User: The target is a bacterial acyl-CoA thioesterase: MAFFPTFSTEKKLKVSNETNPKKYVNKLSSFIYHHTVSIGDTNITRSVYFTRYLEWLGYAREAMLINTVNPSEIVSGEIILVTKNTAIAYLKEFDLYDKVELHVTTGKLTASTVQLCFRYIHAEKQELYAVAKQLILMTSKQGKPKKAPLKYVNVVLKYPEKNMSEIDSHLKKRML

The starting minibinder is: MDEKEFEELLEKLLKVAKEINKDEDLPDNLKDFANKDNVMDIAKEMDSIEEIKEYIKFFEQFLD

This is the structural model for those sequences.
């Protein structure tokens, strides 16, 4: 014998506080790259070896770019992306098989440079484990700075960083 | 390339970029990109009237 219980669900009225539609031009706060910590990522202490964080951000930034820009346009293009610097702060240690959400956002964008920002989030705990910043320069094949193609600018503007002071605070504390 | 038309379009581009810069609700990285010095650097590398029109249209999409 089966019956369908009647159940009244109270609809909660959601009131948007949005007064300016432009504040929601890009609702995505970050590009998210997913990684599960493997045995190959760990050292003798079973924590993630520090160089793996750089490999992961390399994959994440590339994934963000090709999510929008056709890979053939990157390979055939005149613009070379040069990494000028990277800074990383390690806050907590991932364990084997931890699921990592690597969040990529973009900071200052000039005619020829962009600041990339990275947050390493423990997916299940939703806790910040590391941060990074990386400066990218766009150049010709001869190494001359060149203006950013609008197709790359479009990727950058999808994921604007909204709290640079958080990232900078962690990096500054770790530079002592 | 028509230098007078380019100069007129450059003045329009700078005006649109200035409106981007003034808008407190737009993202900081867009406002950085629309900074006058950056726009002038970009304009120095433009090859055609069509390219400057592309940038004007690009910035106009963020304005009412």
């Amino acid at each position: 014998m089966a019956f369908f219980p009647t159940f009244s669900t109270e609809k909660k009225l959601k009131v948007s506080n949005e007064t300016n539609p432009k504040k929601y031009v890009n609702k995505l706060s970050s590009f998210i790259y997913h990684h599960t910590v493997s045995i190959g990522d760990t050292n003798i202490t079973r924590s993630v070896y520090f160089t793996r964080y750089l490999e992961w951000l390399g994959y994440a930034r590339e994934a963000m770019l090709i999510n929008t820009v056709n890979p053939s346009e990157i390979v055939s293009g005149e613009i070379i992306l040069v990494t000028k610097n990277t800074a990383i702060a390690y806050l907590k240690e991932f364990d084997l098989y931890d699921k990592v959400e690597l969040h990529v956002t973009t900071g200052k964008l000039t005619a020829s440079t962009v600041q990339l920002c990275f947050r390493y989030i423990h997916a299940e705990k939703q806790e910040l484990y590391a941060v990074a910043k990386q400066l990218i320069l766009m150049t010709s094949k001869q190494g001359k700075p060149k203006k950013a193609p609008l197709k790359y600018v479009n990727v950058v503007l999808k994921y604007p960083e909204k709290n640079m002071s958080e990232i900078d605070s962690h990096l500054k504390k770790r530079m002592l | 390339m028509d230098e007078k038309e380019f100069e007129e379009l450059l003045e329009k581009l700078l005006k649109v970029a200035k409106e981007i810069n003034k808008d407190e609700d737009l993202p900081d990285n867009l406002k950085d990109f629309a900074n006058k010095d950056n726009v002038m650097d970009i304009a120095k590398e433009m090859d055609s009237i069509e390219e400057i029109k592309e940038y004007i249209k690009f910035f106009e999409q963020f304005l009412d």

Where do they meet?

Advisor: The site spans a target strand (Thr106 to Thr110), loops carrying Ala111, Lys146, Lys147 and Pro160, and a hydrophobic helical face of Leu150, Val153 and Leu157. All structures and outcomes here are computed predictions, not measurements. Substitutions and residues numbered up to 64 are the binder's unless noted; higher numbers are the target's. The reference is the best design so far, initially the starting one.

User: Does Tyr55Glu with Asp64Asn give the target a stronger partner than the reference?

Advisor: No, a far weaker one is predicted. Tyr55, in helix 4, packs against Lys147 and Leu150, whereas glutamate only grazes Leu150, and the Glu51 salt bridge to Lys147 disappears. Position 64 has little contact either way, so losing the ring probably matters more.

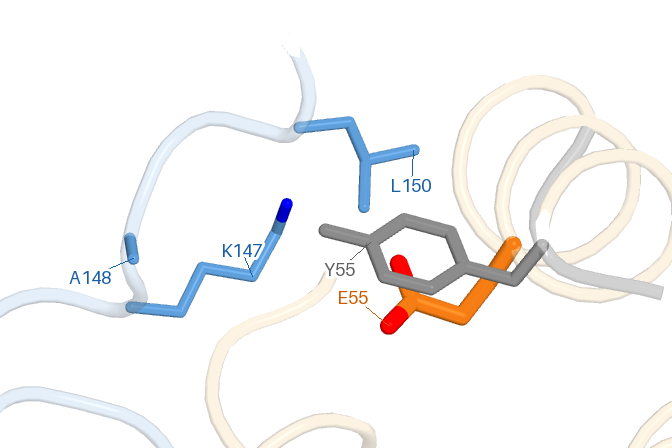
Tyr55Glu beside Lys147 and Leu150, with the old side chain gray, the new one orange and target residues blue. The close-ups each come from a single predicted structure, whose polar contacts are dashed; the discussion ignores those that don't recur across predictions.

User: Which binds more tightly, the Glu45Ser and Asp64Glu mutant or the reference?

Advisor: The reference, in the prediction. Glu45, in helix 3, lies along Lys146 and Lys147 and hydrogen-bonds to the latter's backbone. Serine still hydrogen-bonds to Lys147 but seems too short for that packing. Glu64 makes no lasting contact.

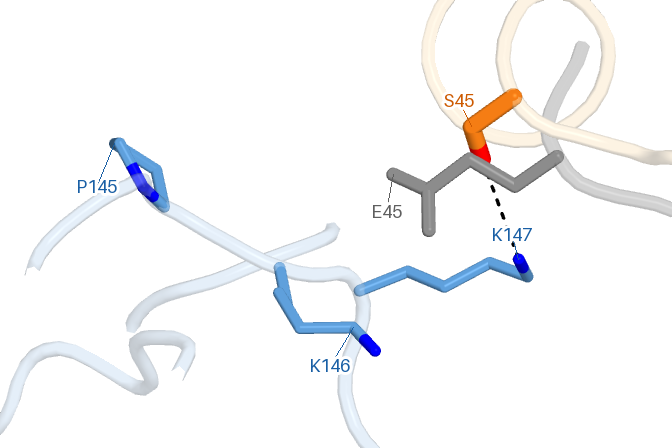
Glu45Ser beside Lys146 and Lys147.

User: How does Phe33His with Tyr55Phe fare?

Advisor: Far worse, with no reliable pose predicted. Phe33, in helix 2, sits against Leu109, Leu150 and Val153. Polar histidine may suit that greasy patch poorly, though Tyr55 also loses its hydroxyl.

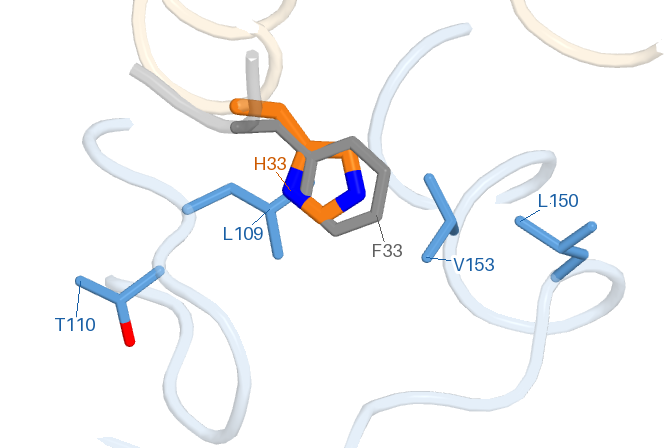
Phe33His among Leu109, Leu150 and Val153.

User: Which way does binding move with Asp32Ser and Asn38Val?

Advisor: Upward, in the model, so this mutant becomes the reference. Ser32 keeps aspartate's packing on Lys108 and adds a hydrogen bond to the Leu109 backbone. Val38, in helix 3, stays against Thr110 and trades a hydrogen bond to Ala111's backbone for nonpolar packing on that residue. Either could outweigh the loss of Asp23's salt bridge to target Lys22.

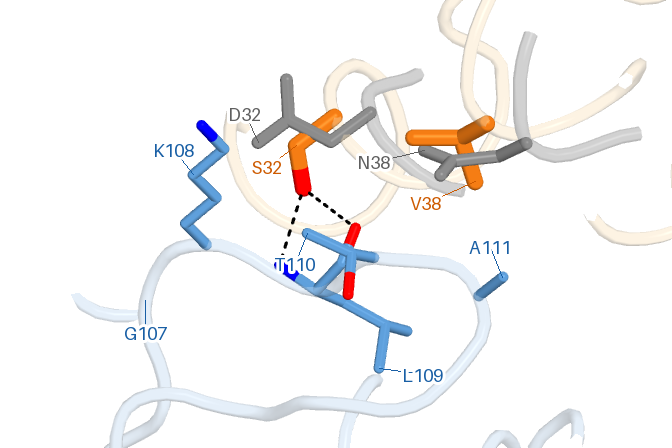
Asp32Ser and Asn38Val along Lys108, Leu109, Thr110 and Ala111.

User: Do Pro27Asn and Val38Tyr make a stronger partner?

Advisor: No, a much weaker one is expected, with no dependable placement. Pro27, in a loop, touches Pro160 and target Val25. Asparagine may loosen that loop, or tyrosine may be too bulky where valine meets Thr110 and Ala111.

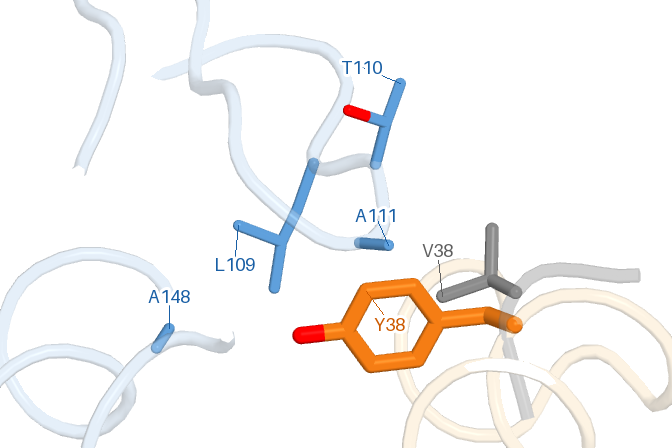
Val38Tyr beside Thr110 and Ala111.

User: Between the reference and Asp41Pro with Leu63Phe, which binds more tightly?

Advisor: The reference, by a wide predicted margin. Asp41 only brushes Ala111, and neither Leu63 nor the new residues hold a steady contact. Yet Ser32, Glu45 and Phe62 all lose packing, perhaps because proline distorts helix 3.

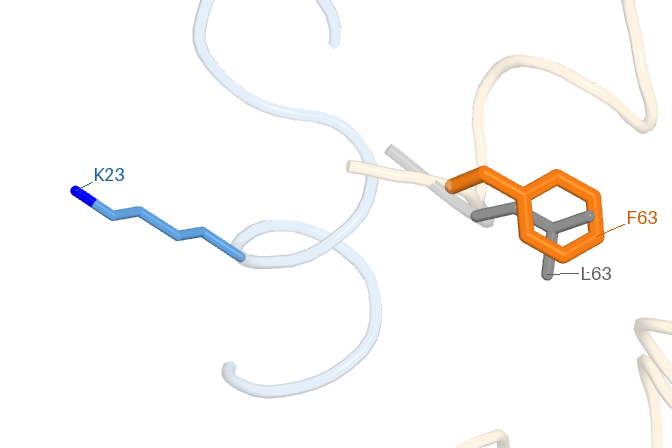
Leu63Phe shown with target Lys23.

User: How does the Leu30His and Glu51Tyr mutant compare?

Advisor: It is predicted to fare far worse, and its pose is uncertain. Leu30 packs on Leu157, and Glu51 forms a salt bridge with Lys147. The substitutions remove a hydrophobic side chain and a complementary charge together, so either could be responsible.

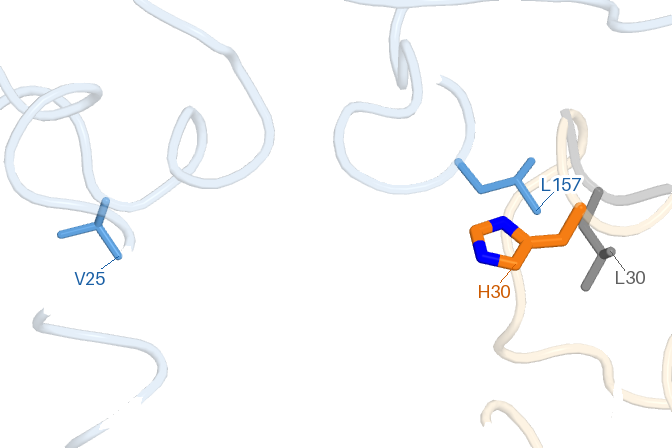
Leu30His near Leu157 and target Val25.

User: Where does binding go with Tyr55Asn and Leu63Phe?

Advisor: Sharply downward in the prediction, with no convincing pose. Small, polar asparagine probably cannot cover Leu150 as Tyr55 does. Leu63 lies outside the interface, but Leu63Phe appears in another weak mutant and may contribute.

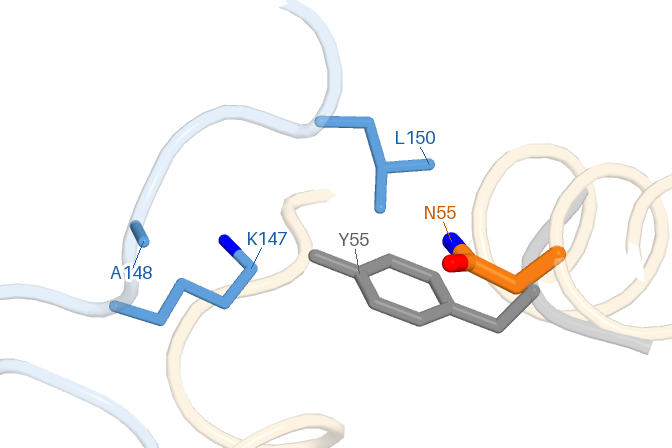
Tyr55Asn, laid onto the reference pose, near Lys147 and Leu150.

User: Is the Phe33Leu and Tyr55Gln mutant a stronger partner?

Advisor: No, it is modelled as far weaker. Leu33 keeps Leu109 but loses Leu150, Val153 and phenylalanine's backbone hydrogen bond to Leu109, while Gln55 hardly reaches Leu150. Removing both rings apparently leaves the hydrophobic face poorly covered.

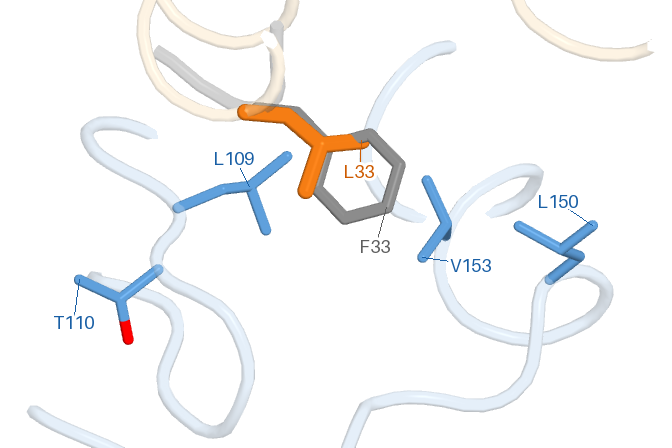
Phe33Leu with Leu109, Leu150 and Val153.

User: Which is tighter, Asn29Phe with Glu45Ala or the reference?

Advisor: The reference is predicted to be much tighter, and the mutant finds no trustworthy pose. Asn29, in helix 2, hydrogen-bonds to Thr106 and the Val156 backbone. Phenylalanine's side chain cannot make those bonds, and alanine lacks glutamate's reach along Lys146 and Lys147.

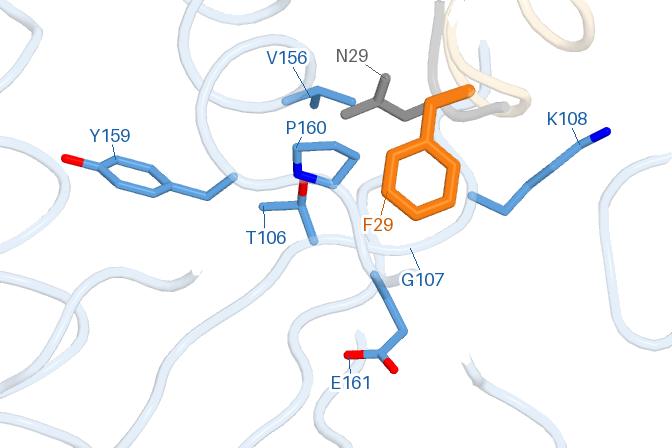
Asn29Phe near Thr106, Val156 and Pro160.

User: How do Glu51Tyr and Phe58His fare together?

Advisor: Far worse by prediction, without a well-defined complex. Phe58, in helix 4, spans Leu150, Val153 and Leu157, a surface likely to disfavor polar histidine. Tyrosine also removes the charge that pairs with Lys147.

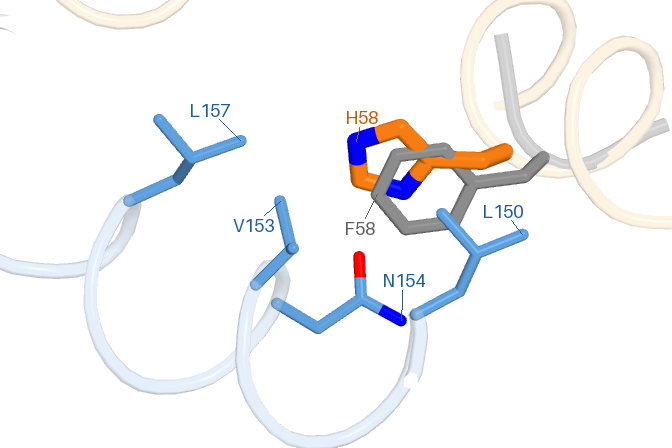
Phe58His facing Leu150, Val153 and Leu157.

User: Which direction does binding take with Phe33Tyr and Met46Ile?

Advisor: Upward, as computed, making this the new reference. Tyr33 keeps a ring against Leu109 and Val153 but gives up Leu150 and the backbone hydrogen bond. Ile46, in a loop, just grazes Lys147, where methionine has no steady contact. These contacts do not explain the gain, and neither substitution is tested alone.

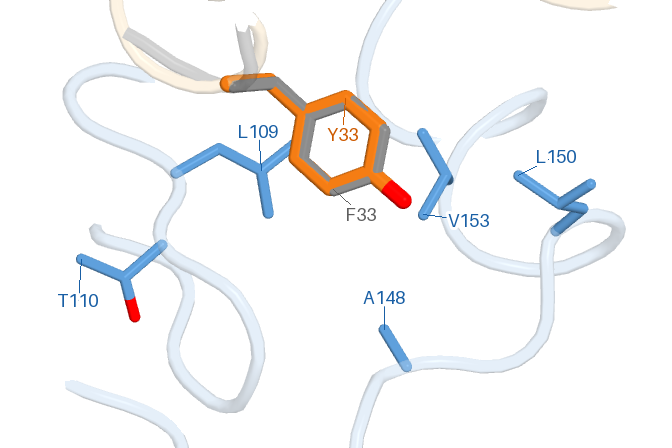
Phe33Tyr among Leu109, Leu150 and Val153.

User: Does Ile42Leu with Glu45Gln yield a stronger partner?

Advisor: No, a roughly equivalent one is predicted, so the reference stays. Leu42 keeps isoleucine's contact with Ala111 and adds Lys147. Gln45 reproduces glutamate's packing and hydrogen bond, suggesting that length and hydrogen bonding matter more there than charge.

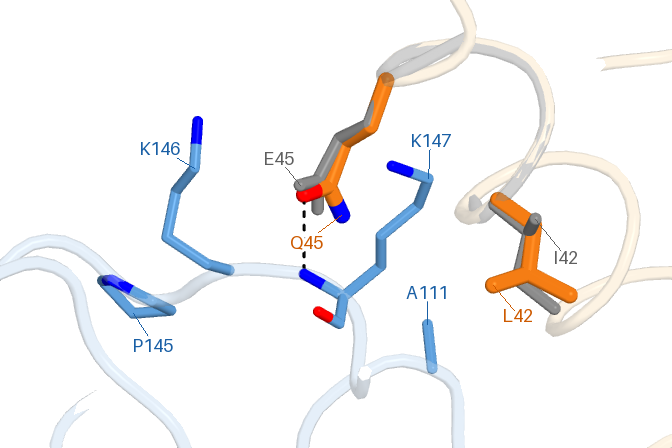
Ile42Leu and Glu45Gln near Ala111, Lys146 and Lys147, with the old binder laid onto the new pose.

User: Which holds the target more tightly, Val38Met with Glu45Asn or the reference?

Advisor: The reference, by a large computed margin. Met38 still touches Thr110 and Ala111, but the binder shifts and Ser32 loses its hold on Lys108 and Leu109. Asn45 keeps contact with Lys147 but not Lys146. The longer methionine, the shorter asparagine or both may unsettle the fit.

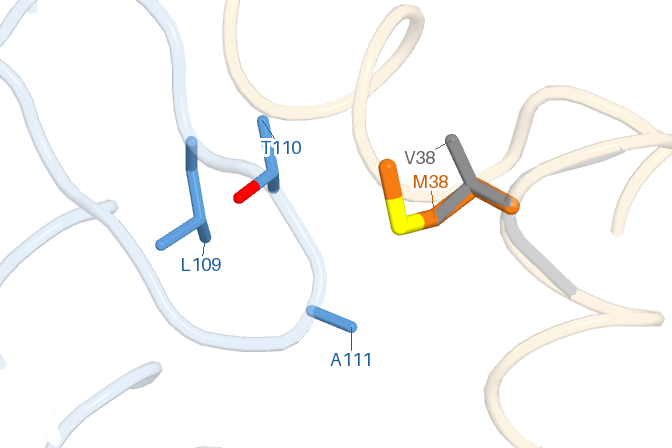
Val38Met beside Thr110 and Ala111, with the old binder laid onto the new pose.

User: How does Tyr33Trp with Glu54Tyr do?

Advisor: Far worse, the model suggests. Trp33 adds Leu150 to tyrosine's contacts with Leu109 and Val153, and Tyr54 packs on Leu150 as glutamate does. The contacts leave the drop unexplained, though two larger rings might crowd Leu150.

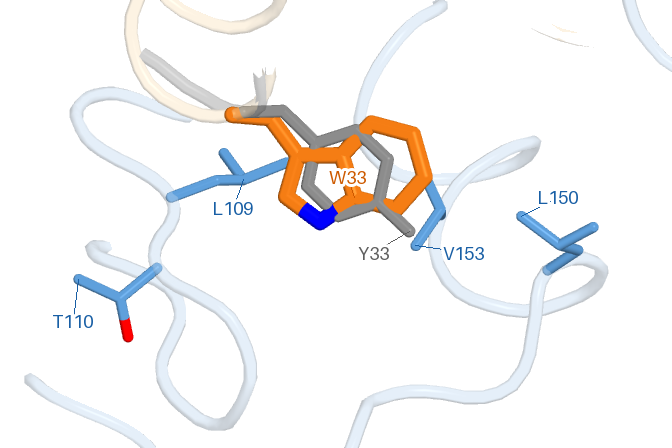
Tyr33Trp among Leu109, Leu150 and Val153, with the old binder laid onto the new pose.

User: Which way do Glu45Gly and Phe58Val move binding?

Advisor: Downward, in the prediction. Gly45 has only a hydrogen bond from its backbone to Lys147, with no packing on the lysines. Val58 keeps Leu150 but loses Val153 and Leu157, and Glu54 leaves Leu150. Both replacements look too small.

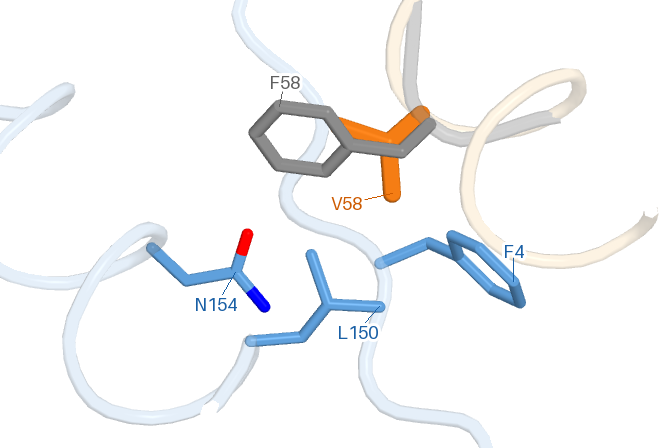
Phe58Val near Leu150 and Asn154, with the old binder laid onto the new pose.

User: Do Glu45Gln and Phe62Tyr give a stronger partner?

Advisor: No, predicted binding is about equal, and the reference stands. Gln45 again preserves glutamate's contacts. Tyr62, in helix 4, only skims Leu157 where phenylalanine packs against it, suggesting some tolerance at this edge.

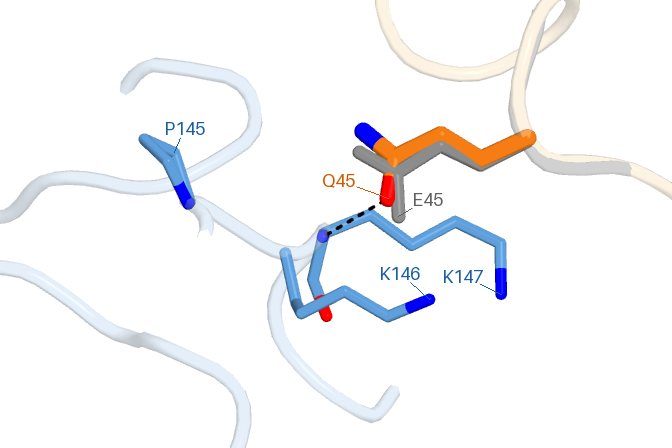
Glu45Gln beside Lys146 and Lys147, with the old binder laid onto the new pose.

User: Which design is best overall?

Advisor: The one carrying Asp32Ser, Phe33Tyr, Asn38Val and Met46Ile, which has a confidently modelled interface and is predicted to bind far better than the start: MDEKEFEELLEKLLKVAKEINKDEDLPDNLKSYANKDVVMDIAKEIDSIEEIKEYIKFFEQFLD

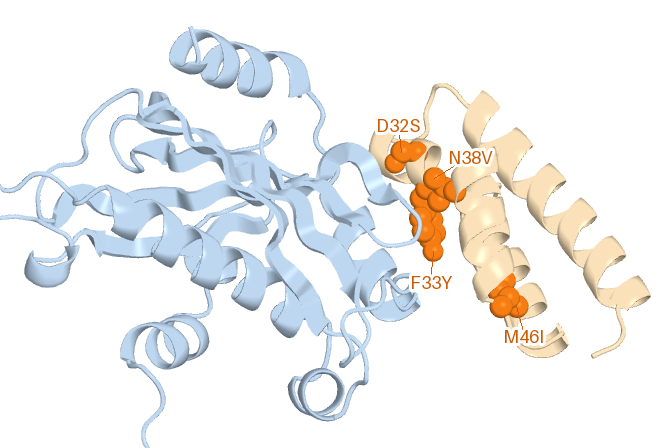
The whole final complex, target pale blue and binder pale orange, with side chains that differ from the start as orange spheres.

User: What does this target want from a binder?

Advisor: Substitutions come in pairs, so preferences at single positions are inferences. The predictions favor hydrophobic cover over Leu109, Leu150, Val153 and Leu157, from Leu30 and rings at 33, 55 and 58: tyrosine or phenylalanine at 33, tyrosine at 55 and phenylalanine at 58.

Along the strand, they favor Asn29 and Ser32 for hydrogen bonds, with compact Val38 against Thr110 and Ala111. By Lys146 and Lys147, they favor glutamate or glutamine at 45 and an acidic Glu51. Ile42 and Phe62 appear to tolerate close relatives.

They argue against small or strongly polar replacements on the hydrophobic face, shorter side chains at 45, bulk at 38, proline within helix 3, and enlarging 33 and 54 together.